The target is the UPF0122 protein AN640_05395 from an unclassified Candidatus Epulonipiscium, or possibly one domain of it: MEKFIEITYLFDFYHSLLTQKQQDIIVKYYFEDLSLAEIGEILNISRQGVYDSVKKAEHKLFEHEQKLKLWHKFKKQNNLLNQLEELEIDNLAVKDLIHQLRSEL

The starting binder is a 118-residue nanobody: QVQLVEYGGGSVQAGGYLRLSCVASGSIFNIFAMGWYRQAPGKERELVASIFLVGWILYADSVKGRFTISRDNAKNTVYLQMNSLKPEDTAVYYCAARPLFSPTYDYWGQGTQVTVSS

The two are predicted to dock like this:
Amino acid sequence: MEKFIEITYLFDFYHSLLTQKQQDIIVKYYFEDLSLAEIGEILNISRQGVYDSVKKAEHKLFEHEQKLKLWHKFKKQNNLLNQLEELEIDNLAVKDLIHQLRSEL
Amino acid sequence: QVQLVEYGGGSVQAGGYLRLSCVASGSIFNIFAMGWYRQAPGKERELVASIFLVGWILYADSVKGRFTISRDNAKNTVYLQMNSLKPEDTAVYYCAARPLFSPTYDYWGQGTQVTVSS
Repeated sequence: MEKFIEITYLFDFYHSLLTQKQQDIIVKYYFEDLSLAEIGEILNISRQGVYDSVKKAEHKLFEHEQKLKLWHKFKKQNNLLNQLEELEIDNLAVKDLIHQLRSEL
Repeated sequence: QVQLVEYGGGSVQAGGYLRLSCVASGSIFNIFAMGWYRQAPGKERELVASIFLVGWILYADSVKGRFTISRDNAKNTVYLQMNSLKPEDTAVYYCAARPLFSPTYDYWGQGTQVTVSS
């Protein structure tokens, strides 16, 4: 999985644990697809300053994941649920329970 | 395969409100984000709002404070409540979905017209 995609998942899990500045920089770079130069113009800081801020915010996201492992656990649970669905169990109660489990992830 | 169907478009006067809904069906359990894009005549399609897997929400600056995205997972439905509508909000609104392990919104509805008259 590409690091770019992984950062967007980590942000979804951990954004509330970041400072507002860190949230803003990740949103602009990873979700709004702004270049480092464009972000620098908006925030009135150098391109290098933007880069350093992006890397600091990324590092913080990985620190939270290293400790809490919410994305790792989600991937494992989702994979197990996918495998369970592949068994094609023809039982409405089983199908309902799978749906409920997915909604709680 | 994910199918997305939009409901709730129409015509309103400026200052009015509309509520859009998007019903998802098919292989919906591998969706990371669902959201709304819009395209006005002669303009590029632009993000309006997205709601993500865990519940983080992103709004375009032009709609913050006026539009609210929400989700009902039991109904596989995402809503866009549009308040304080302006003529500039006139566009075709598309529901879109970004699957897990993809960097892009790969699934799109047919779109619903929203017209705001002054």

Numbering is sequential along each chain and follows no antibody scheme. Nothing here is measured; structures and binding effects are all computational predictions.

The site is mostly helical. The binder's CDR2 gathers around target D12 and reaches F11, F13, H15, V27, F31 and F74. CDR3 lies along the target's N-terminal stretch, from M1 to Y9, and meets W71 and F74. CDR1 touches target T8, Y9 and D12, as well as H99 and R102. Each step mutates the incumbent, the best binder so far.

## Step 1: L53->Y and R98->S

Binder L53 rests on target F74, and R98 hydrogen-bonds to target T8. Swap in tyrosine and serine, and the nanobody ends up a weaker predicted binder. Y53 keeps F74 and adds target L105, but S98 has no steady partner. Losing the T8 bond may outweigh the gain.

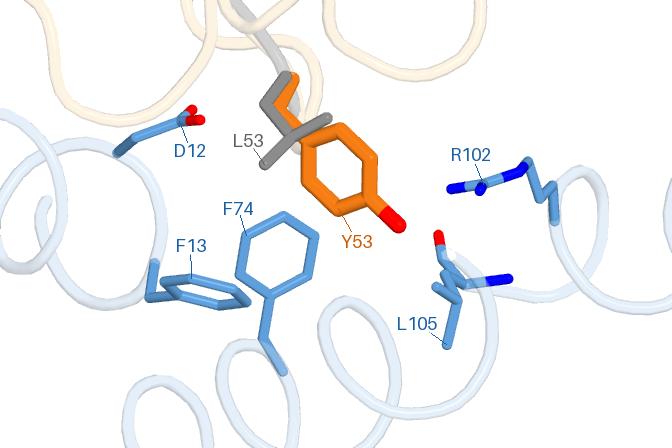
L53->Y near target D12, F74 and L105, with the old side chain gray, the new one orange and target residues blue. Throughout, dashed lines are the polar contacts of just the one model drawn; a bond that most other predictions lack is treated as absent in the text.

## Step 2: G55->H and S102->E

Binder G55 grazes target D12, and S102 brushes target I5 and Y9. The histidine and glutamate variant is predicted to bind more weakly than the incumbent. Both contacts stay marginal, so they don't explain the drop.

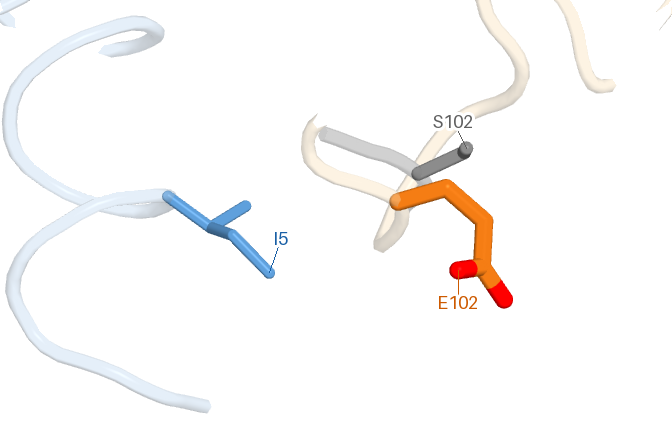
S102->E beside target I5.

## Step 3: W56->E and P103->F

Binder W56 spreads across target F11, D12, H15, V27 and F31, while P103 sits against target F4 and I5. Glutamate and phenylalanine here push predicted binding sharply downward. No reliable pose emerges. I suspect the cost of putting a carboxylate on a largely hydrophobic patch beside an aspartate, though F103 may contribute.

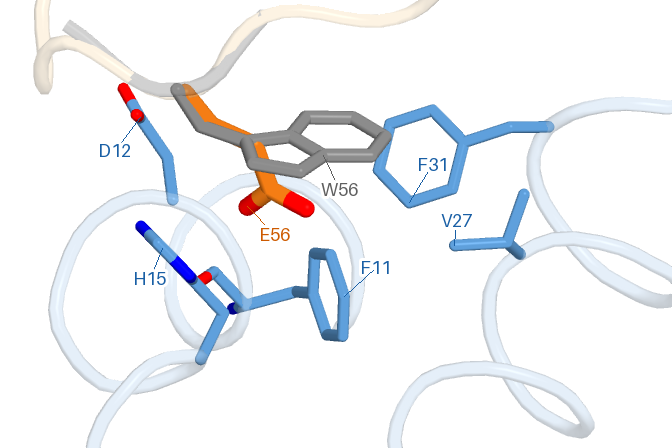
W56->E laid onto the earlier design's pose, among target F11, D12, H15, V27 and F31.

## Step 4: W56->L and L100->Y

Binder W56 covers that same patch, and L100 touches target Y9 and F74. Put in leucine and tyrosine, and modelled binding ends up weaker. L56 misses target V27, which binder L58 picks up, and Y100 loses F74. Binder G55 gains a backbone bond to target D12, but F101 loses its hold on target M1, Y9 and W71, so the cost may lie in both loops.

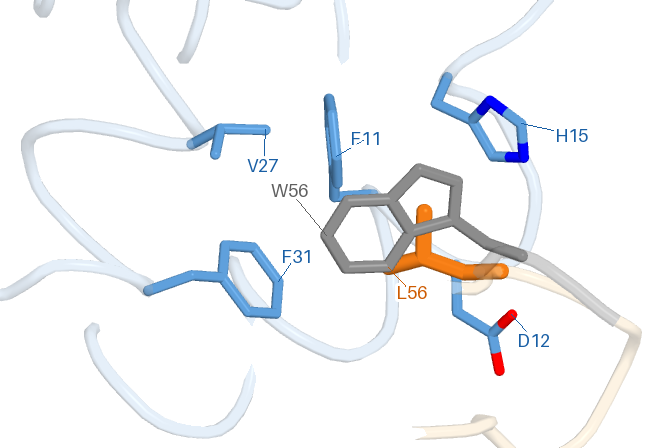
W56->L against target F11, D12, H15, V27 and F31.

## Step 5: N30->S and F52->Y

Binder N30 skims target N78 and N82, and F52 lies against target D12 and F31. The serine and tyrosine variant is predicted to bind about as well as the incumbent, which stays. S30 makes no lasting contact and Y52 keeps both partners, suggesting there is room for a hydroxyl.

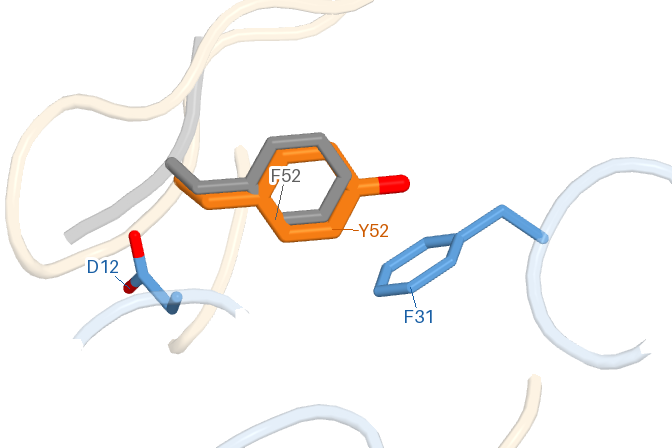
F52->Y beside target D12 and F31.

## Step 6: F52->W and L53->F

Binder F52 meets target D12 and F31, and L53 meets target F74. Enlarging both pushes computed binding downward. F53 adds target L105, but W52 loses D12 and binder F32 comes off target T8. The extra bulk may disturb how the loops seat.

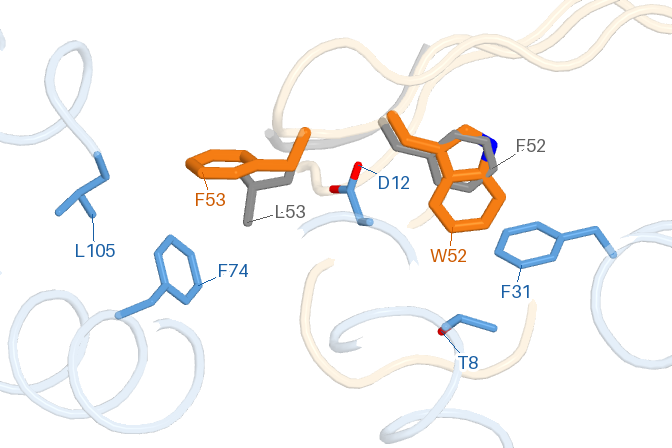
L53->F and F52->W with target T8, D12, F31, F74 and L105.

## Step 7: F32->V and F52->A

Binder F32 covers target T8, Y9 and D12, and F52 continues the cover to target F31. Trim them to valine and alanine, and predicted binding ends up far weaker. The complex cannot be placed with confidence, plausibly because two rings flanking D12 vanish together.

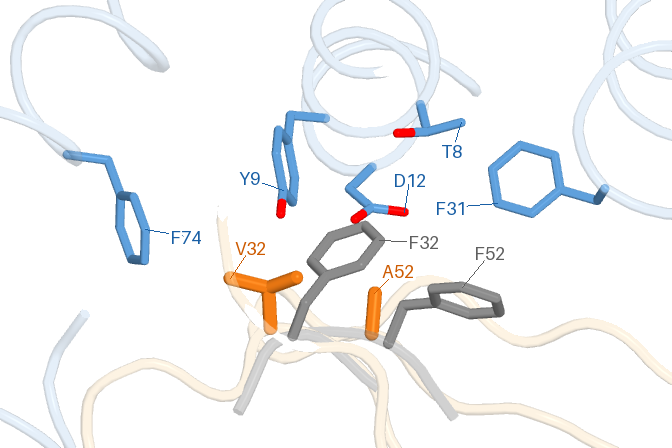
F32->V and F52->A around target T8, Y9, D12 and F31.

## Step 8: F52->K and R98->H

Binder F52 leans on target D12 and F31, while R98 bonds to target T8. The lysine and histidine variant is a much weaker predicted binder than the incumbent. There is no trustworthy pose to inspect. A positive charge near D12 apparently cannot make up for losing both the phenyl ring and arginine's reach.

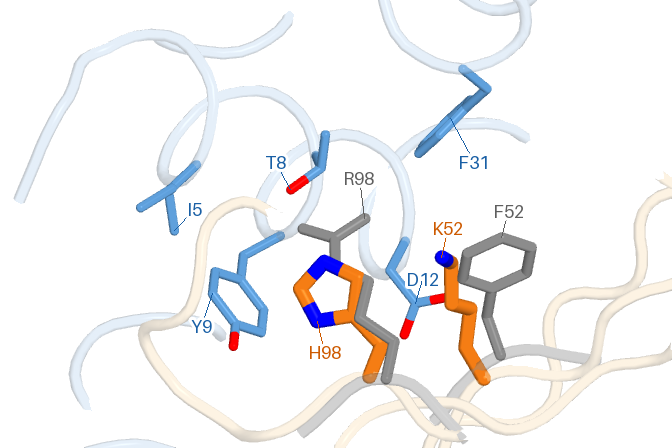
F52->K and R98->H near target T8, Y9, D12 and F31.

## Step 9: F52->Y and V54->A

Binder F52 contacts target D12 and F31; V54 touches target D12 and F13 and bonds to D12 through its backbone. Tyrosine and alanine push predicted binding upward, and this becomes the incumbent. Those contacts all persist, and binder G55 adds a backbone hydrogen bond to D12. A smaller residue at 54 may let the loop settle around the aspartate. Y52 was part of a neutral pair in step 5, which hints at alanine without isolating it.

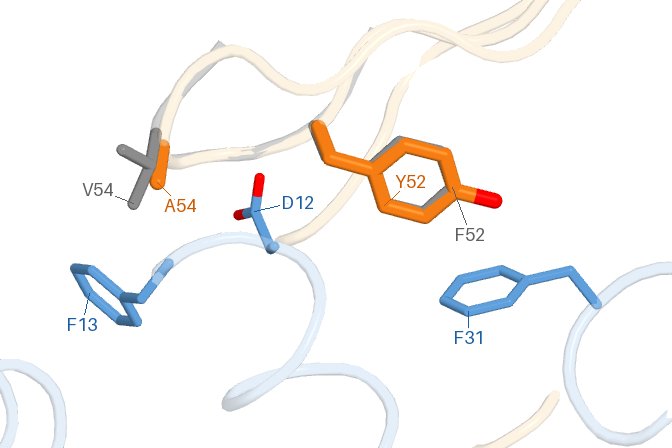
V54->A and F52->Y around target D12, F13 and F31.

## Step 10: L53->G and L100->K

Both binder leucines touch target F74, and L100 also meets target Y9. Swap in glycine and lysine, and the design ends up a weaker computed binder. G53 loses F74, K100 loses Y9, and binder G55 gives up its bond to target D12. Binder F101 gains target F74 and N78, apparently too little compensation.

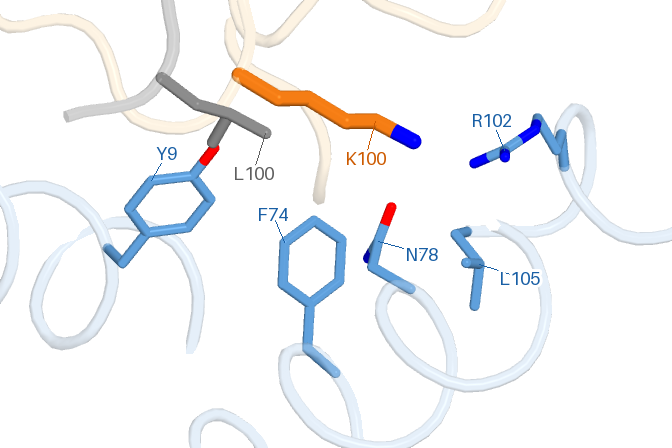
L100->K near target Y9, F74 and N78.

## Step 11: G55->R and S102->V

Binder G55 now bonds to target D12, while S102 only skirts target I5 and Y9. The arginine and valine variant is expected to bind less well than the incumbent. V102 stays peripheral, and R55 loses the backbone bond. Together with step 2, this suggests the turn prefers glycine's flexibility, although position 102 changes both times.

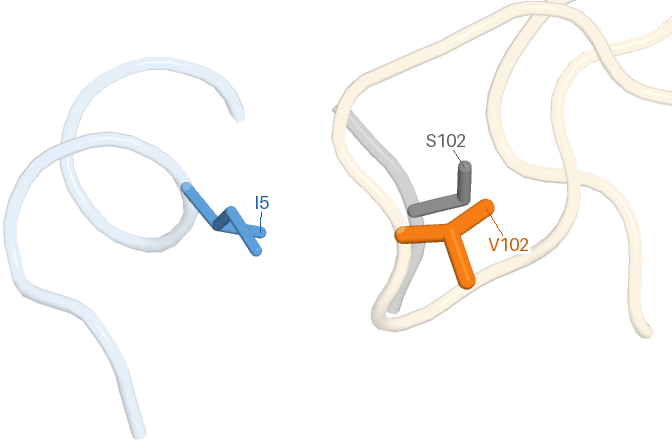
S102->V beside target I5.

## Step 12: F29->Y and P103->R

In the incumbent, F29 rests on target R102 and P103 on target I5. Tyrosine and arginine push modelled binding upward, and both are carried forward. Y29 keeps the same partner, while R103 lies along target E2, F4 and I5 and forms a salt bridge with E2. That charge pair is the likeliest gain, though the mutations aren't separated. Meanwhile, binder L100 lets go of target F74, and F101 of target W71.

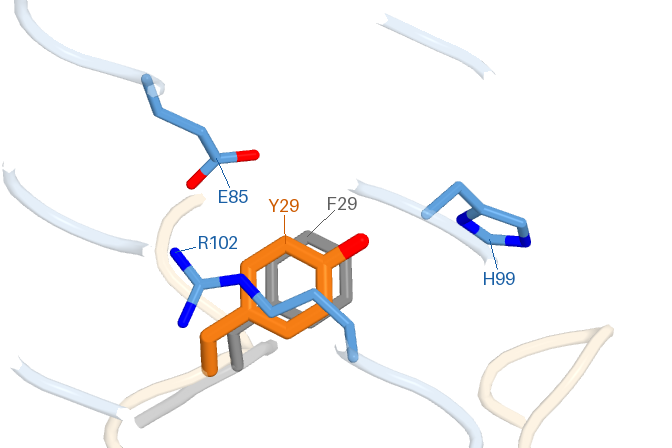
F29->Y near target E85, H99 and R102.

## Step 13: I28->V and F101->Y

Binder I28 has no steady partner; F101 touches target M1 and makes a backbone bond to target Y9. Put in valine and tyrosine, and predicted binding ends up much like that of the incumbent, which stays. The contacts are unchanged, so both conservative mutations seem tolerated.

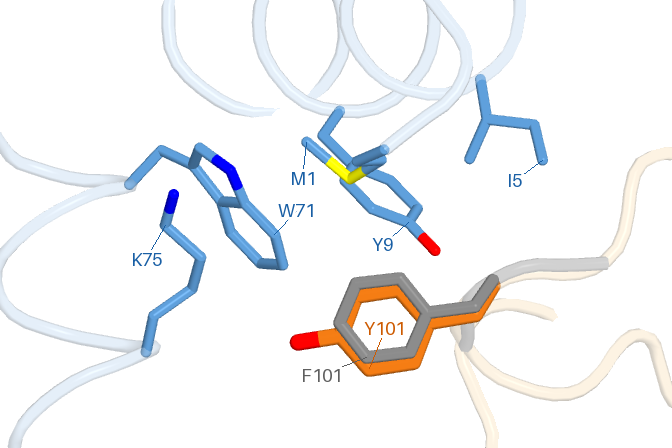
F101->Y among target M1, Y9 and W71.

## Step 14: W56->T and R98->K

Binder W56 spans its patch around target F11 and F31, and R98 bonds to target T8. The threonine and lysine variant is a weaker predicted binder than the incumbent. T56 hydrogen-bonds to target D12 and H15 but loses V27 and F31, and K98 drops T8. Although binder L58 picks up F31, the new contacts seem a poor trade.

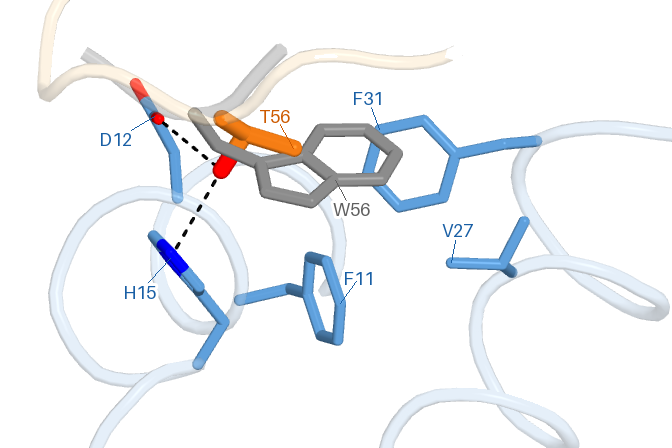
W56->T facing target F11, D12, H15, V27 and F31.

## Step 15: L53->W and W56->F

Binder L53 sits on target F74, and W56 on target F11, D12, H15, V27 and F31. Tryptophan at 53 with phenylalanine at 56 pushes computed binding downward. Yet F56 keeps every partner, W53 adds target F13 and L105, and CDR3 gains packing. The contacts don't account for this result.

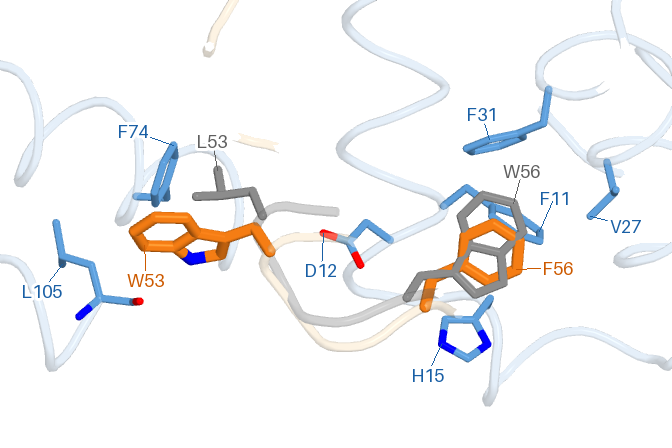
W56->F and L53->W with target F11, D12, F31, F74 and L105.

## Step 16: A54->L and F101->W

Binder A54 nestles against target D12 and F13, and F101 engages target M1 and Y9. Swap in leucine and tryptophan, and modelled binding ends up weaker. W101 adds packing against target Y9 and K75, but target D12 loses its contact with binder Y52 and its backbone bonds from G55 and W56. Leucine may prise the loop away, consistent with step 9.

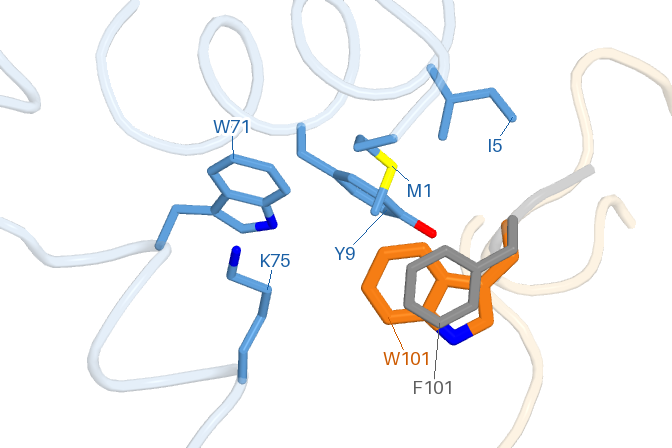
F101->W among target M1, Y9 and K75.

## Step 17: Y29->I and L100->V

Binder Y29 lies against target R102, and L100 against target Y9. The isoleucine and valine variant is predicted to bind far more weakly than the incumbent. I29 still meets R102, while V100 hardly reaches Y9. Losing a ring against arginine and shortening the leucine could both matter, though the contact changes are modest for such a fall.

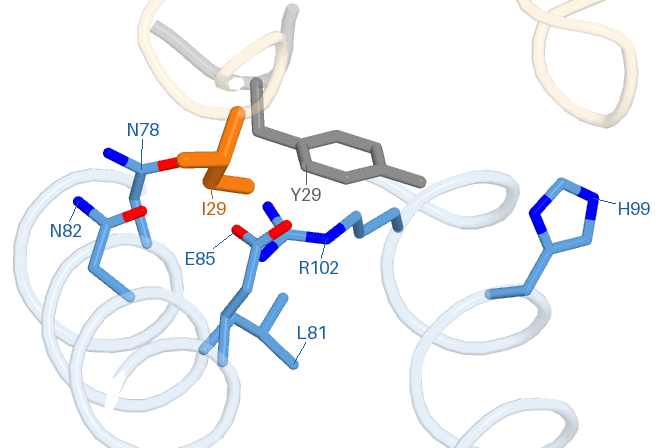
Y29->I near target E85, H99 and R102.

## Step 18: F32->Y and W56->K

Binder F32 covers target T8, Y9 and D12, and W56 covers the adjoining patch out to target V27 and F31. Tyrosine and lysine push predicted binding steeply downward. No dependable pose results. As in step 3, a charge at 56 probably suits the patch badly, but the hydroxyl at 32 may also cost something.

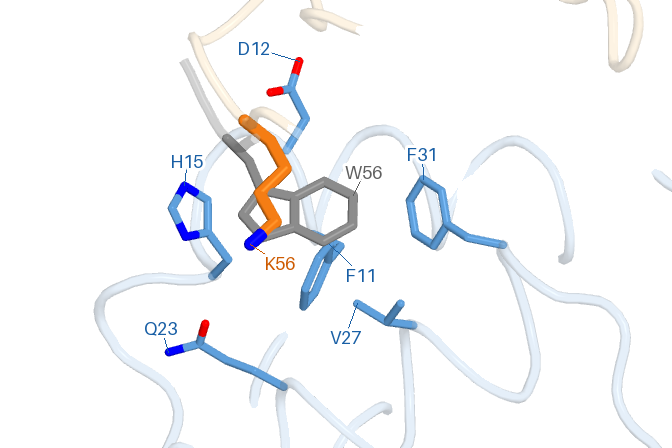
W56->K with target F11, D12, H15, V27 and F31.

## What this target wants

The best design comes from step 12, carries F29->Y, F52->Y, V54->A and P103->R, and is predicted to bind far better than the start: QVQLVEYGGGSVQAGGYLRLSCVASGSIYNIFAMGWYRQAPGKERELVASIYLAGWILYADSVKGRFTISRDNAKNTVYLQMNSLKPEDTAVYYCAARPLFSRTYDYWGQGTQVTVSS

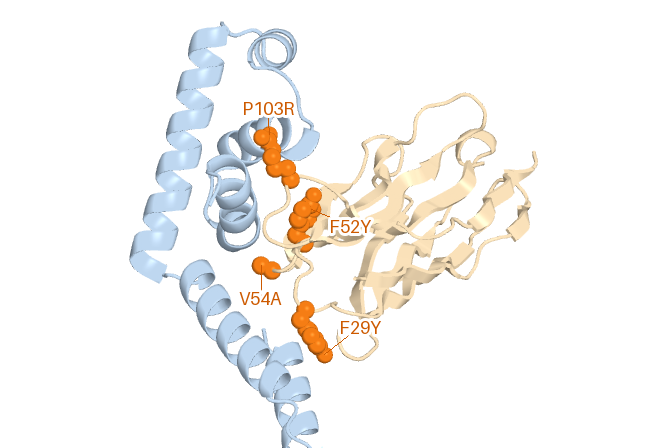
The whole final complex, with the target pale blue, the binder pale orange and side chains that differ from the start as orange spheres.

Because the mutations come in pairs, preferences at single positions are inferences. The predictions favor a CDR2 whose backbone, from 53 to 56, hydrogen-bonds to target D12, with leucine at 53, a small alanine at 54 and glycine at 55. Around it they favor aromatic binder residues: F32 over target T8 and Y9, tyrosine or phenylalanine at 52 against target F31, and W56 across target F11, H15, V27 and F31.

Farther out, they favor a ring at binder 29 against target R102, R98 reaching target T8, L100 on target Y9, phenylalanine or tyrosine at 101 by target M1, and R103 paired with target E2. They disfavor charge at binder 52 or 56, stripping away the central rings, and extra bulk at 53 to 55, even where a larger side chain touches more of the target.